User: What is the target?

Model: It is RelE, the toxin of a toxin-antitoxin addiction module from Pseudomonadota. The site spans an N-terminal helix, arginine-rich strands and the C-terminal tail.

User: The binder is an antibody Fv, with heavy (HC) and light (LC) chains, each numbered sequentially.

Target: MARVEWTKHALKQLKSIPGNYRKAISEKISMLQRYPALVANLDIKKMAGGEGEFRMRVGDYRVIYRIENGEPVVITIQRIARRTSTTY

Starting design: VH: QVQLQQPGAELVRPGASVKLSCKASGYTFTFYAMNWFKQRPDQGLEWIGRILTDDGDTHYNQKFKDKAILTVDRSSSTAYMQLSSLTSEDSAVYYCTREDLEIGSPDALDYWGQGTSVTVSS VL: DVVMTQTPLSLPVSLGDQASISCRSSQTLVNSYGDTVLHWYLQKPGQSPKLLIYKVSNRYSGVPDRFSGSGSGTDFTLKISRVEAEDLGVYFCSQGLKGPLTFGGGTKLEIK

Modelled complex:
């Protein structure tokens, strides 16, 4: 299983998110922890710009993380964004 | 320093198309959505649409749905808006402006290009 | 669409005066995150708009403290405590709650 680490910035962002969405994000990160850099049931893309970051989509939220291969694999949650704050 | 570079002017004929560019520099392009606005004298600012720069997903003002097409080229950090079937009603200044979607950001349009003046004349 | 109505359309002032600009929305602007998505921009002559105030009352970086925003519900106000020459131009309020994003018609702050 991968070790999940959080930047201070990302933790602060998570605390500002409404509770039901925080729970959904945490559940998807737990799934990610079992299958780092994978996964058929997760909405993941590698981010452009060559920085080695990935984006996992959870509803309207985007969890941006990095992976360091090793034993254990380390997943660092860098920051959280949303697709939109506006209803279209 | 953040820059959104737009060409200053485009002169086009009625019925033609034009593709307006907005080249971003000084920030990570994929962390911001790009929005486009139309401004005519005495008519204020009209939102045309936005594009999510990381995956190209778009939202349009229904008024412009058949007028404008938004795209991005991530390798050059450039957003584009193509306007089609131009008429005199399309003569305006067009702005690109970035939108910060990171949690805890202003959720506002915090930097604007200088605008491209499009003139449609026969 | 959410309609944004600004008053006055033109606001002539003397330098050093207090100025007050009103913005009314056709509905409340609180999103599911609890933010009131009401912003103010200044467009100086010959320039693009610049962000002044976001989420009702927060000054954007570099904006002088003589600018303040307030309001709730559907009624919002931008105040300038002492107008300076650099403050002249057109002020817009905007909403980010619902697409299409909409702006008020603008308030031109100008010298008497």
């Amino acid at each position: 299983m991968a070790r999940v680490e959080w930047t201070k910035h990302a933790l602060k962002q998570l605390k500002s998110i409404p509770g039901n969405y925080r729970k959904a994000i945490s559940e998807k990160i737990s799934m990610l922890q079992r299958y780092p850099a994978l996964v058929a049931n997760l909405d993941i893309k590698k981010m452009a710009g060559g920085e080695g970051e990935f984006r996992m989509r959870v509803g309207d939220y985007r969890v941006i993380y990095r992976i360091e291969n090793g034993e254990p694999v380390v997943i660092t949650i860098q920051r959280i964004a949303r697709r939109t704050s506006t209803t279209y | 320093q953040v820059q959104l570079q737009q060409p200053g002017a485009e002169l086009v004929r009625p019925g033609a198309s034009v593709k307006l560019s907005c080249k971003a520099s000084g920030y990570t392009f994929t962390f911001y959505a790009m929005n486009w606005f139309k401004q005519r004298p005495d008519q204020g600012l009209e939102w045309i649409g936005r594009i999510l720069t990381d995956d190209g997903d778009t939202h349009y003002n229904q008024k412009f749905k058949d007028k404008a097409i938004l795209t991005v080229d991530r390798s050059s950090s450039t957003a584009y808006m193509q306007l089609s079937s131009l008429t005199s009603e399309d003569s305006a200044v067009y702005y690109c402006t970035r939108e910060d979607l990171e949690i805890g950001s202003p959720d506002a349009l915090d930097y604007w290009g200088q605008g491209t003046s499009v003139t449609v004349s026969s | 669409d959410v309609v944004m109505t600004q008053t006055p359309l033109s606001l002539p002032v003397s330098l050093g005066d207090q100025a007050s600009i009103s913005c009314r929305s056709s509905q409340t602007l609180v999103n599911s995150y609890g933010d009131t998505v009401l912003h103010w921009y200044l467009q100086k002559p010959g320039q693009s708009p610049k962000l002044l105030i976001y989420k009702v009352s927060n000054r954007y970086s570099g904006v002088p403290d003589r600018f303040s925003g307030s309001g709730s519900g559907t009624d919002f106000t931008l105040k300038i405590s002492r107008v300076e020459a650099e403050d002249l131009g057109v002020y817009f309020c905007s909403q980010g709650l619902k697409g299409p994003l909409t702006f008020g018609g603008g308030t031109k702050l100008e010298i008497k």

How are mutations judged?

Model: Each round is compared with the baseline, the best design so far. Both the structures and the effects on binding are computed, not measured.

User: What does HC L101->R + HC I103->V do?

Model: Predicted binding is about unchanged, so the baseline stays. In CDR-H3, R101 adds hydrogen bonds to the backbone of target R82 and R83 but nears the like-charged R62. V103 trades packing on target R82 for I17, and HC E102 loses its hydrogen bond to target Q13. Gains and losses may cancel.

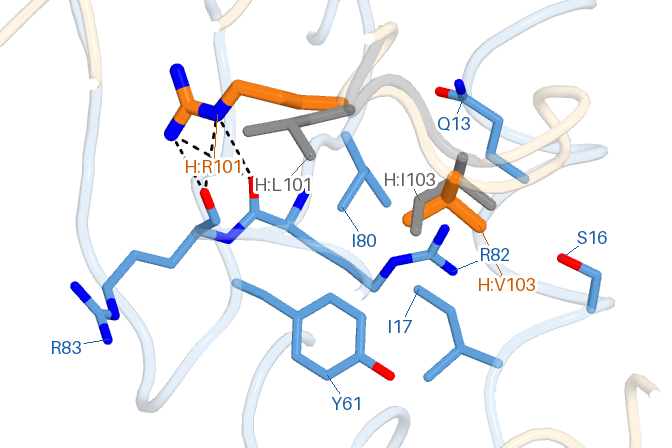
HC L101->R + HC I103->V near target Q13, I17, R82 and R83, with old side chains gray, new ones orange and target residues blue. In every panel, a dashed line is a polar contact in that particular model; the discussion ignores those that don't recur across predictions.

User: And HC L101->I + HC D107->Y?

Model: The pair ranks lower, with no reliable placement on the target. Tyrosine cannot make D107's salt bridge to target R82, a plausible cost, though isoleucine could also disturb L101's backbone hydrogen bond to that residue.

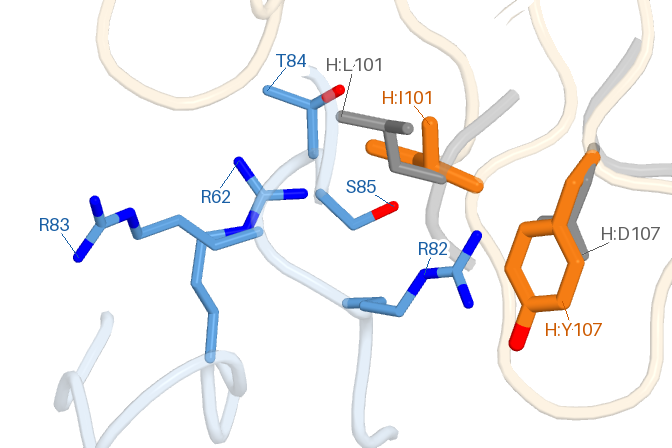
HC L101->I + HC D107->Y near target R82 and R83.

User: What about LC Y33->R?

Model: It is expected to hurt this baseline, and the complex becomes uncertain. In CDR-L1, Y33 rests against target P18, R82 and S85 and hydrogen-bonds to Y61. Losing that ring packing may matter here.

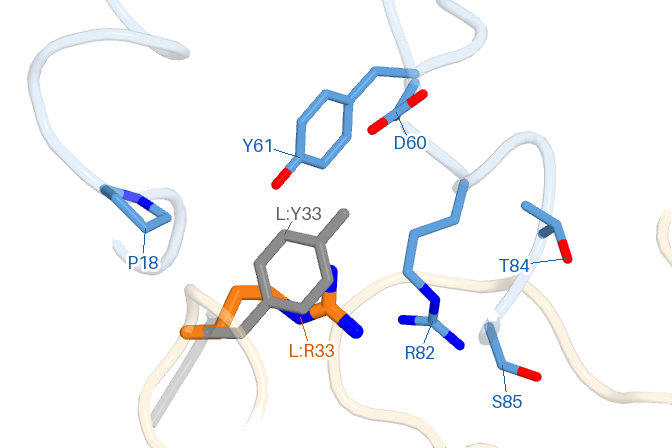
LC Y33->R near target P18, Y61, R82 and S85.

User: How does HC F31->R + HC L52->G fare?

Model: It is predicted to strengthen binding and becomes the baseline. The contacts don't explain why. In CDR-H1, R31 gives up packing on target M47 and R79 and sits near R79's positive charge. In CDR-H2, G52 no longer leans on target R83, and HC R50 loses hydrogen bonds to target T84 and Y88.

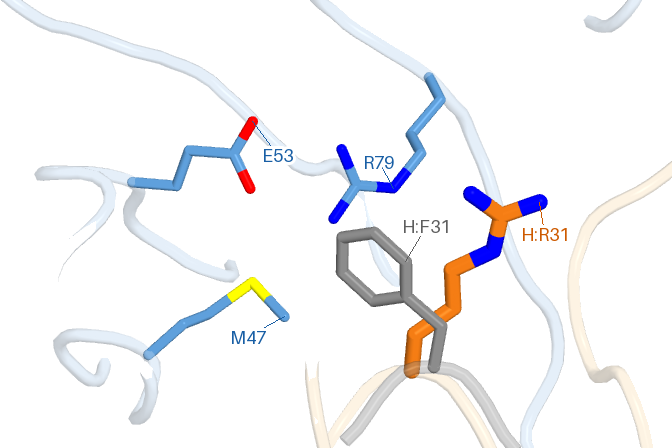
HC F31->R near target M47 and R79.

User: What happens with HC I103->F + LC L97->F?

Model: This design ranks lower. Both positions keep their backbone hydrogen bonds, but F103's packing shifts from target I80 and A81 toward S16 and I17. The ring may be too bulky to sit against the strand, although the CDR-L3 mutation could contribute.

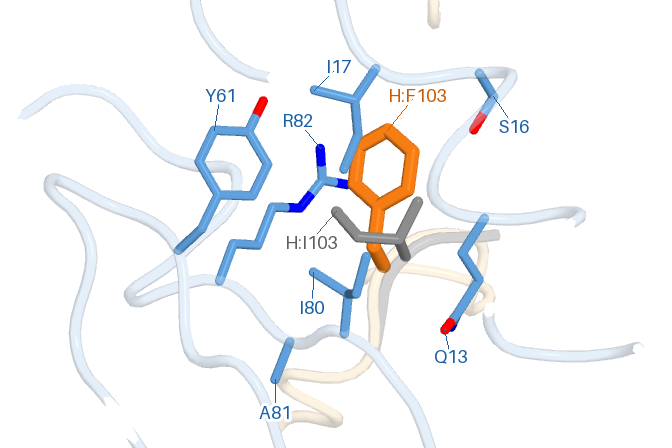
HC I103->F near target S16, I17, I80 and A81.

User: And HC E99->I + LC G96->I?

Model: Predicted binding weakens sharply, and no dependable pose emerges. E99 only grazes the target's tail, while G96's backbone hydrogen-bonds to target T86. Removing an acid near a basic surface, or crowding a glycine position, could be responsible.

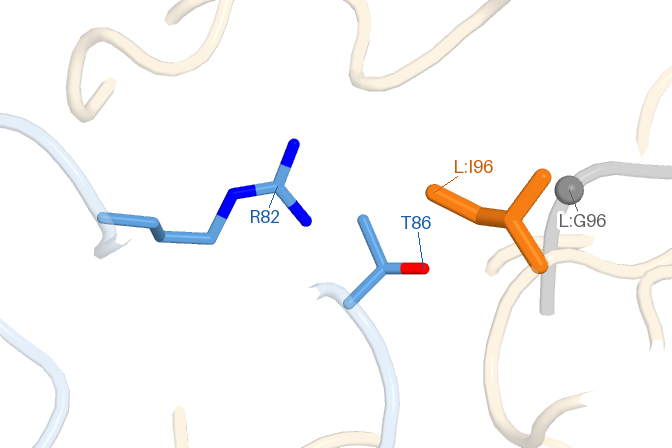
LC G96->I near target R82 and T86.

User: What about HC L101->G + LC N31->T?

Model: It ranks far lower, with the binder's position unresolved. N31 has no lasting target contact, whereas L101 pairs its backbone with that of target R82. Glycine might make the loop too flexible to hold that pairing.

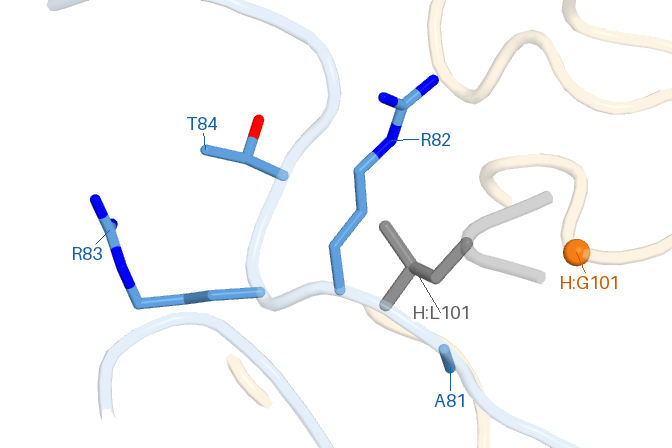
HC L101->G near target R82 and R83, with the variant laid onto the earlier pose.

User: And HC L101->G + LC G96->S?

Model: This too is expected to hurt badly, leaving the docking in doubt. The shared G101 is a suspect, but it is not tested alone, and serine could upset G96's backbone bond to target T86.

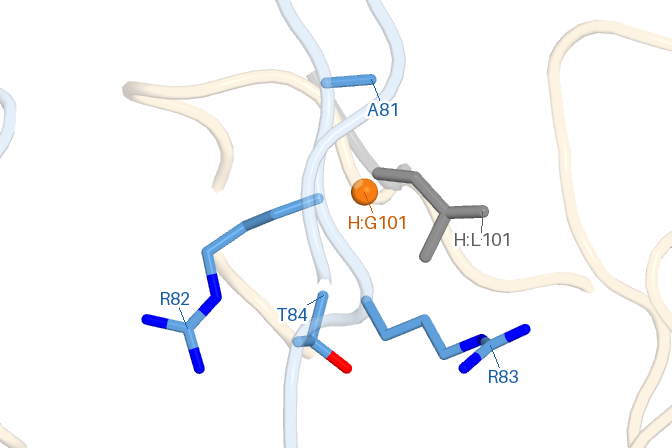
HC L101->G near target A81, R82 and T84.

User: How about HC T30->S + HC L101->F?

Model: The prediction is weaker binding. Yet S30 gains hydrogen bonds to target A48, HC T28 settles against the same target loop, and F101 keeps its backbone bond while packing on target A81 and R82. These added contacts leave the drop unexplained.

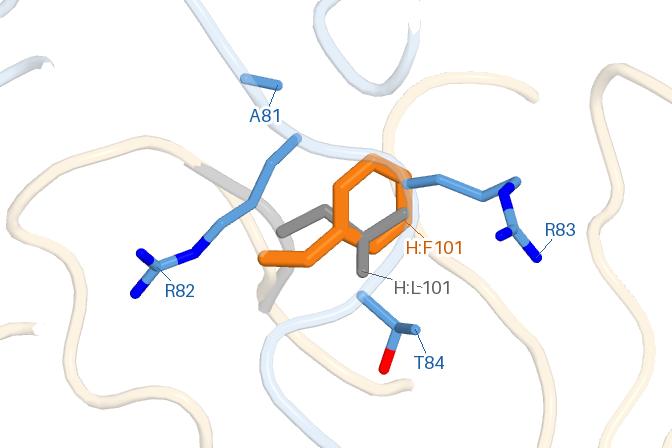
HC L101->F near target A81 and R82.

User: What does HC E102->Y + HC I103->F do?

Model: It ranks much lower and yields no trustworthy complex. E102 hydrogen-bonds to target H9 and Q13, and I103 nestles between the target's helix and strands. Adjacent aromatic rings may overfill that space while removing a well-placed acid.

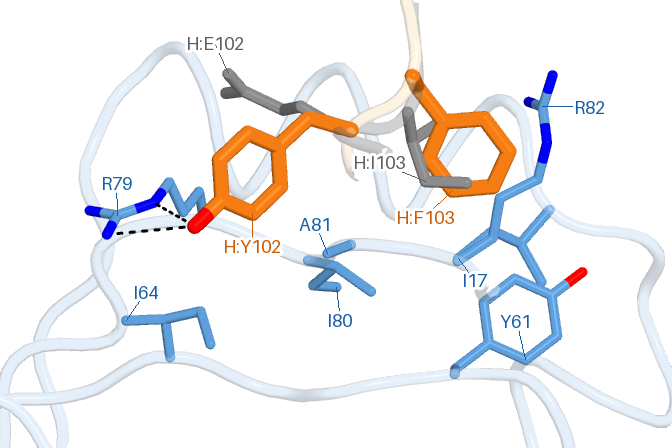
HC E102->Y + HC I103->F near target I17, Y61, R79 and I80.

User: And HC D57->H?

Model: It is predicted to weaken binding. The CDR-H2 aspartate forms a salt bridge with target R83, while histidine merely brushes T84. HC D55 also loses its bridge to target R62. Extra CDR-H3 packing apparently cannot replace those charge pairs.

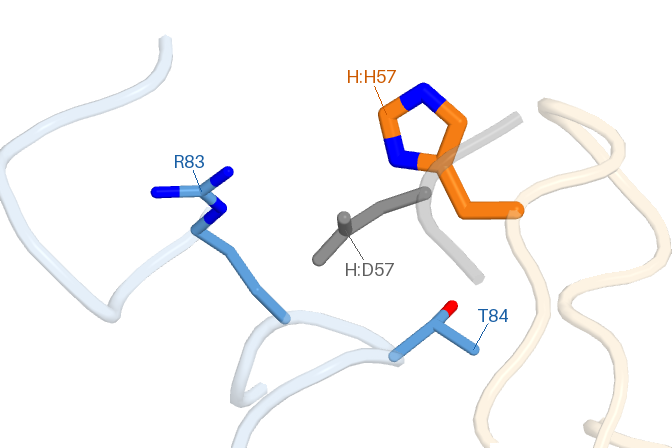
HC D57->H near target R83 and T84.

User: What about HC T58->Y + HC I103->V?

Model: The pair ranks higher and is carried forward. Y58 only skims target T84 and S85. V103 keeps its backbone bonds to target Q13 and I80, and packs on I17 instead of A81 and R82. Meanwhile, HC D54 gains a backbone bond to target A48, HC D57 a salt bridge to target K45, and HC H59 a hydrogen bond to target T86's backbone. CDR-H2 seems better seated, but neither mutation can be credited alone.

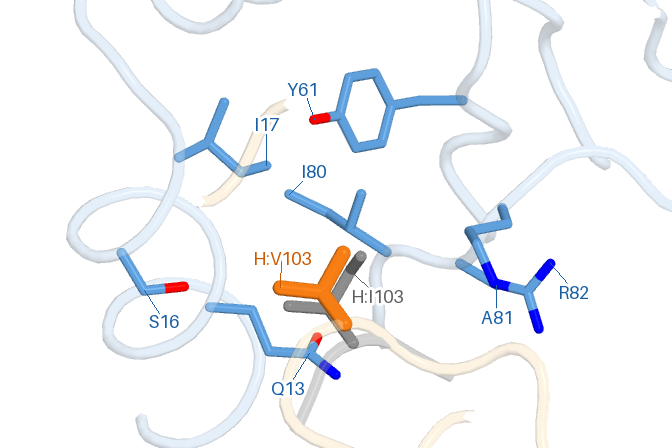
HC I103->V near target Q13, I17, Y61 and I80.

User: How does HC D54->F fare?

Model: Predicted binding falls steeply. Phenylalanine packs on target M47, R55 and I64, but forfeits the salt bridge to R62 and the backbone bond to A48. HC D57 also loses its bridges to target K45 and R55. This basic patch appears to favor charge pairing over hydrophobic bulk.

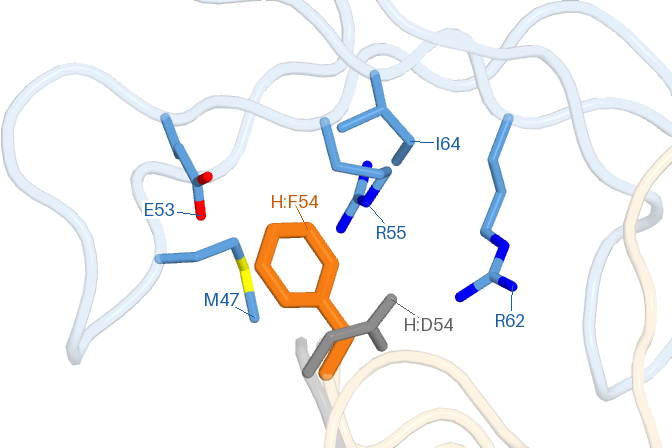
HC D54->F near target M47, R55, R62 and I64.

User: And HC E102->K?

Model: It ranks far lower, and the binder docks differently. Glutamate hydrogen-bonds to target H9 and Q13 and forms a salt bridge with R79, while lysine only grazes target K46. Reversing the charge probably turns attraction to R79 into repulsion.

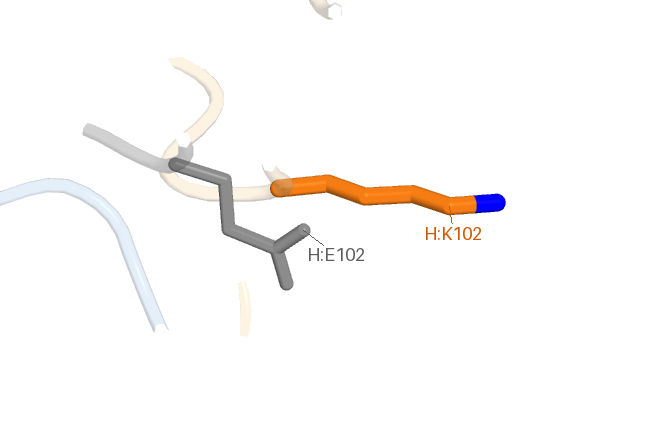
HC E102->K, with the old binder laid onto the new pose and no target residue close enough to draw.

User: What does LC Y33->R do on the current baseline?

Model: Here it is expected to help, and it is kept. By now, Y33 only packs on target P18 and Y61, and arginine supplies a hydrogen bond to Y61, despite lying near the positive R82. HC R31 and LC S32 lose some packing. The tyrosine may have less to lose than in round three, so the same mutation can depend on its surroundings.

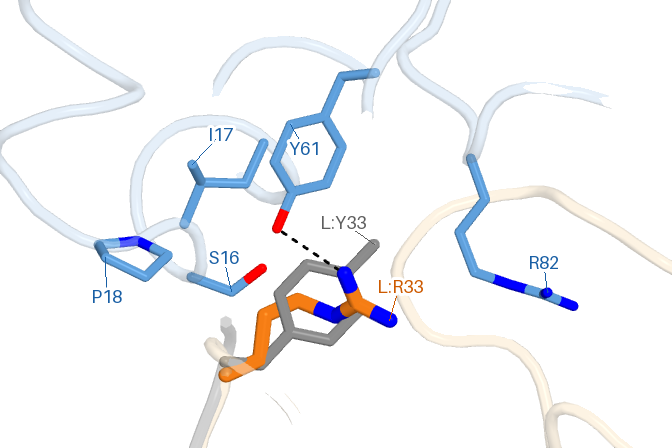
LC Y33->R near target P18, Y61 and R82.

User: What about HC Y58->E + LC S32->Y?

Model: A large loss of binding is predicted, with no settled pose. The small S32 hydrogen-bonds to target Y61, and tyrosine may not fit there. Y58 has little target contact, but its replacement could also matter.

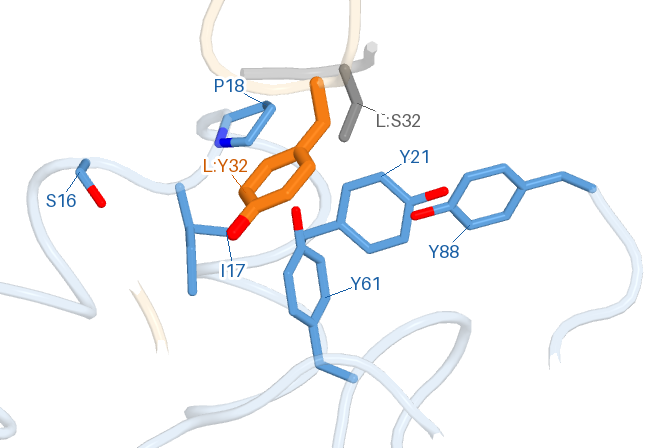
LC S32->Y near target P18, Y21 and Y61, with the variant laid onto the earlier pose.

User: And HC D57->Y + LC L97->W?

Model: It ranks much lower, in an altered pose. HC Y57 rests on target M47, replacing salt bridges to target K45, R55 and R57. LC W97 just brushes target G50 and E51, where leucine has no stable contact. The lost acid is a likely cause, consistent with HC D57->H.

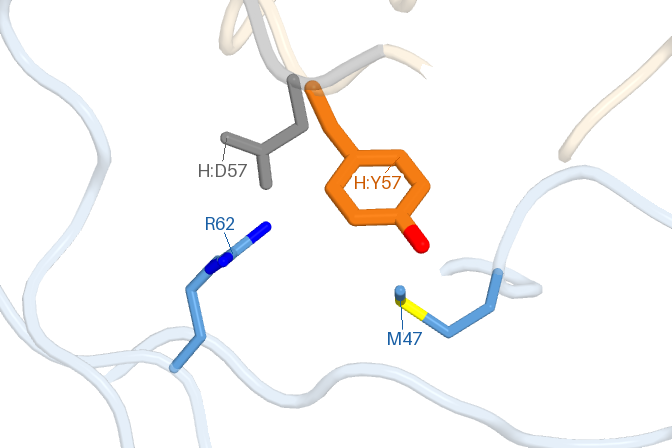
HC D57->Y near target M47 and R62, with the old binder laid onto the new pose.

User: Which design is best overall?

Model: The one carrying HC F31->R + HC L52->G + HC T58->Y + HC I103->V + LC Y33->R. It ranks far higher than the start, with a confidently predicted interface.

Final design: VH: QVQLQQPGAELVRPGASVKLSCKASGYTFTRYAMNWFKQRPDQGLEWIGRIGTDDGDYHYNQKFKDKAILTVDRSSSTAYMQLSSLTSEDSAVYYCTREDLEVGSPDALDYWGQGTSVTVSS VL: DVVMTQTPLSLPVSLGDQASISCRSSQTLVNSRGDTVLHWYLQKPGQSPKLLIYKVSNRYSGVPDRFSGSGSGTDFTLKISRVEAEDLGVYFCSQGLKGPLTFGGGTKLEIK

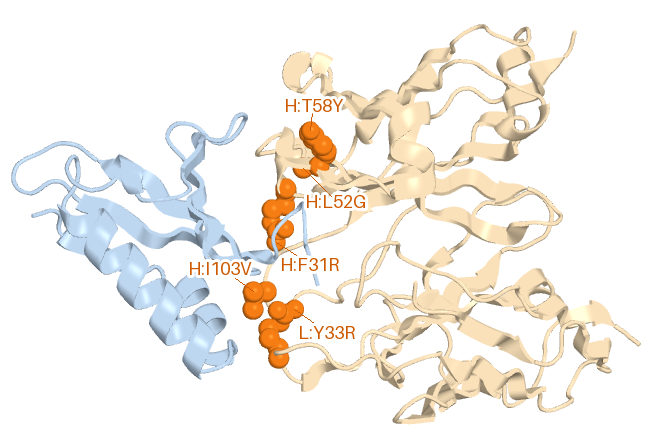
The whole final complex, with the target pale blue, the binder pale orange and side chains that differ from the start as orange spheres.

User: What does this target want from a binder?

Model: Above all, the predictions favor acids facing its basic residues. HC D54, D55 and D57 pair with the target's K45, R55, R57 and R62 patch. HC E102 meets target R79, H9 and Q13, while HC E99 and D107 bridge to target R82.

They also favor CDR-H3 backbone bonds to target I80 and R82, with leucine retained at HC 101 and a compact hydrophobic residue such as valine at HC 103, against target I17 and Y61. Target Y61 takes hydrogen bonds from LC S32 and, in this setting, LC R33.

The clearest things to avoid are replacing the acids at HC 54 and 57 with rings and reversing the charge at HC 102. Glycine at HC 101, phenylalanine at HC 103 and larger residues at LC 32 or 96 also look unfavorable, though each is tested only alongside another mutation.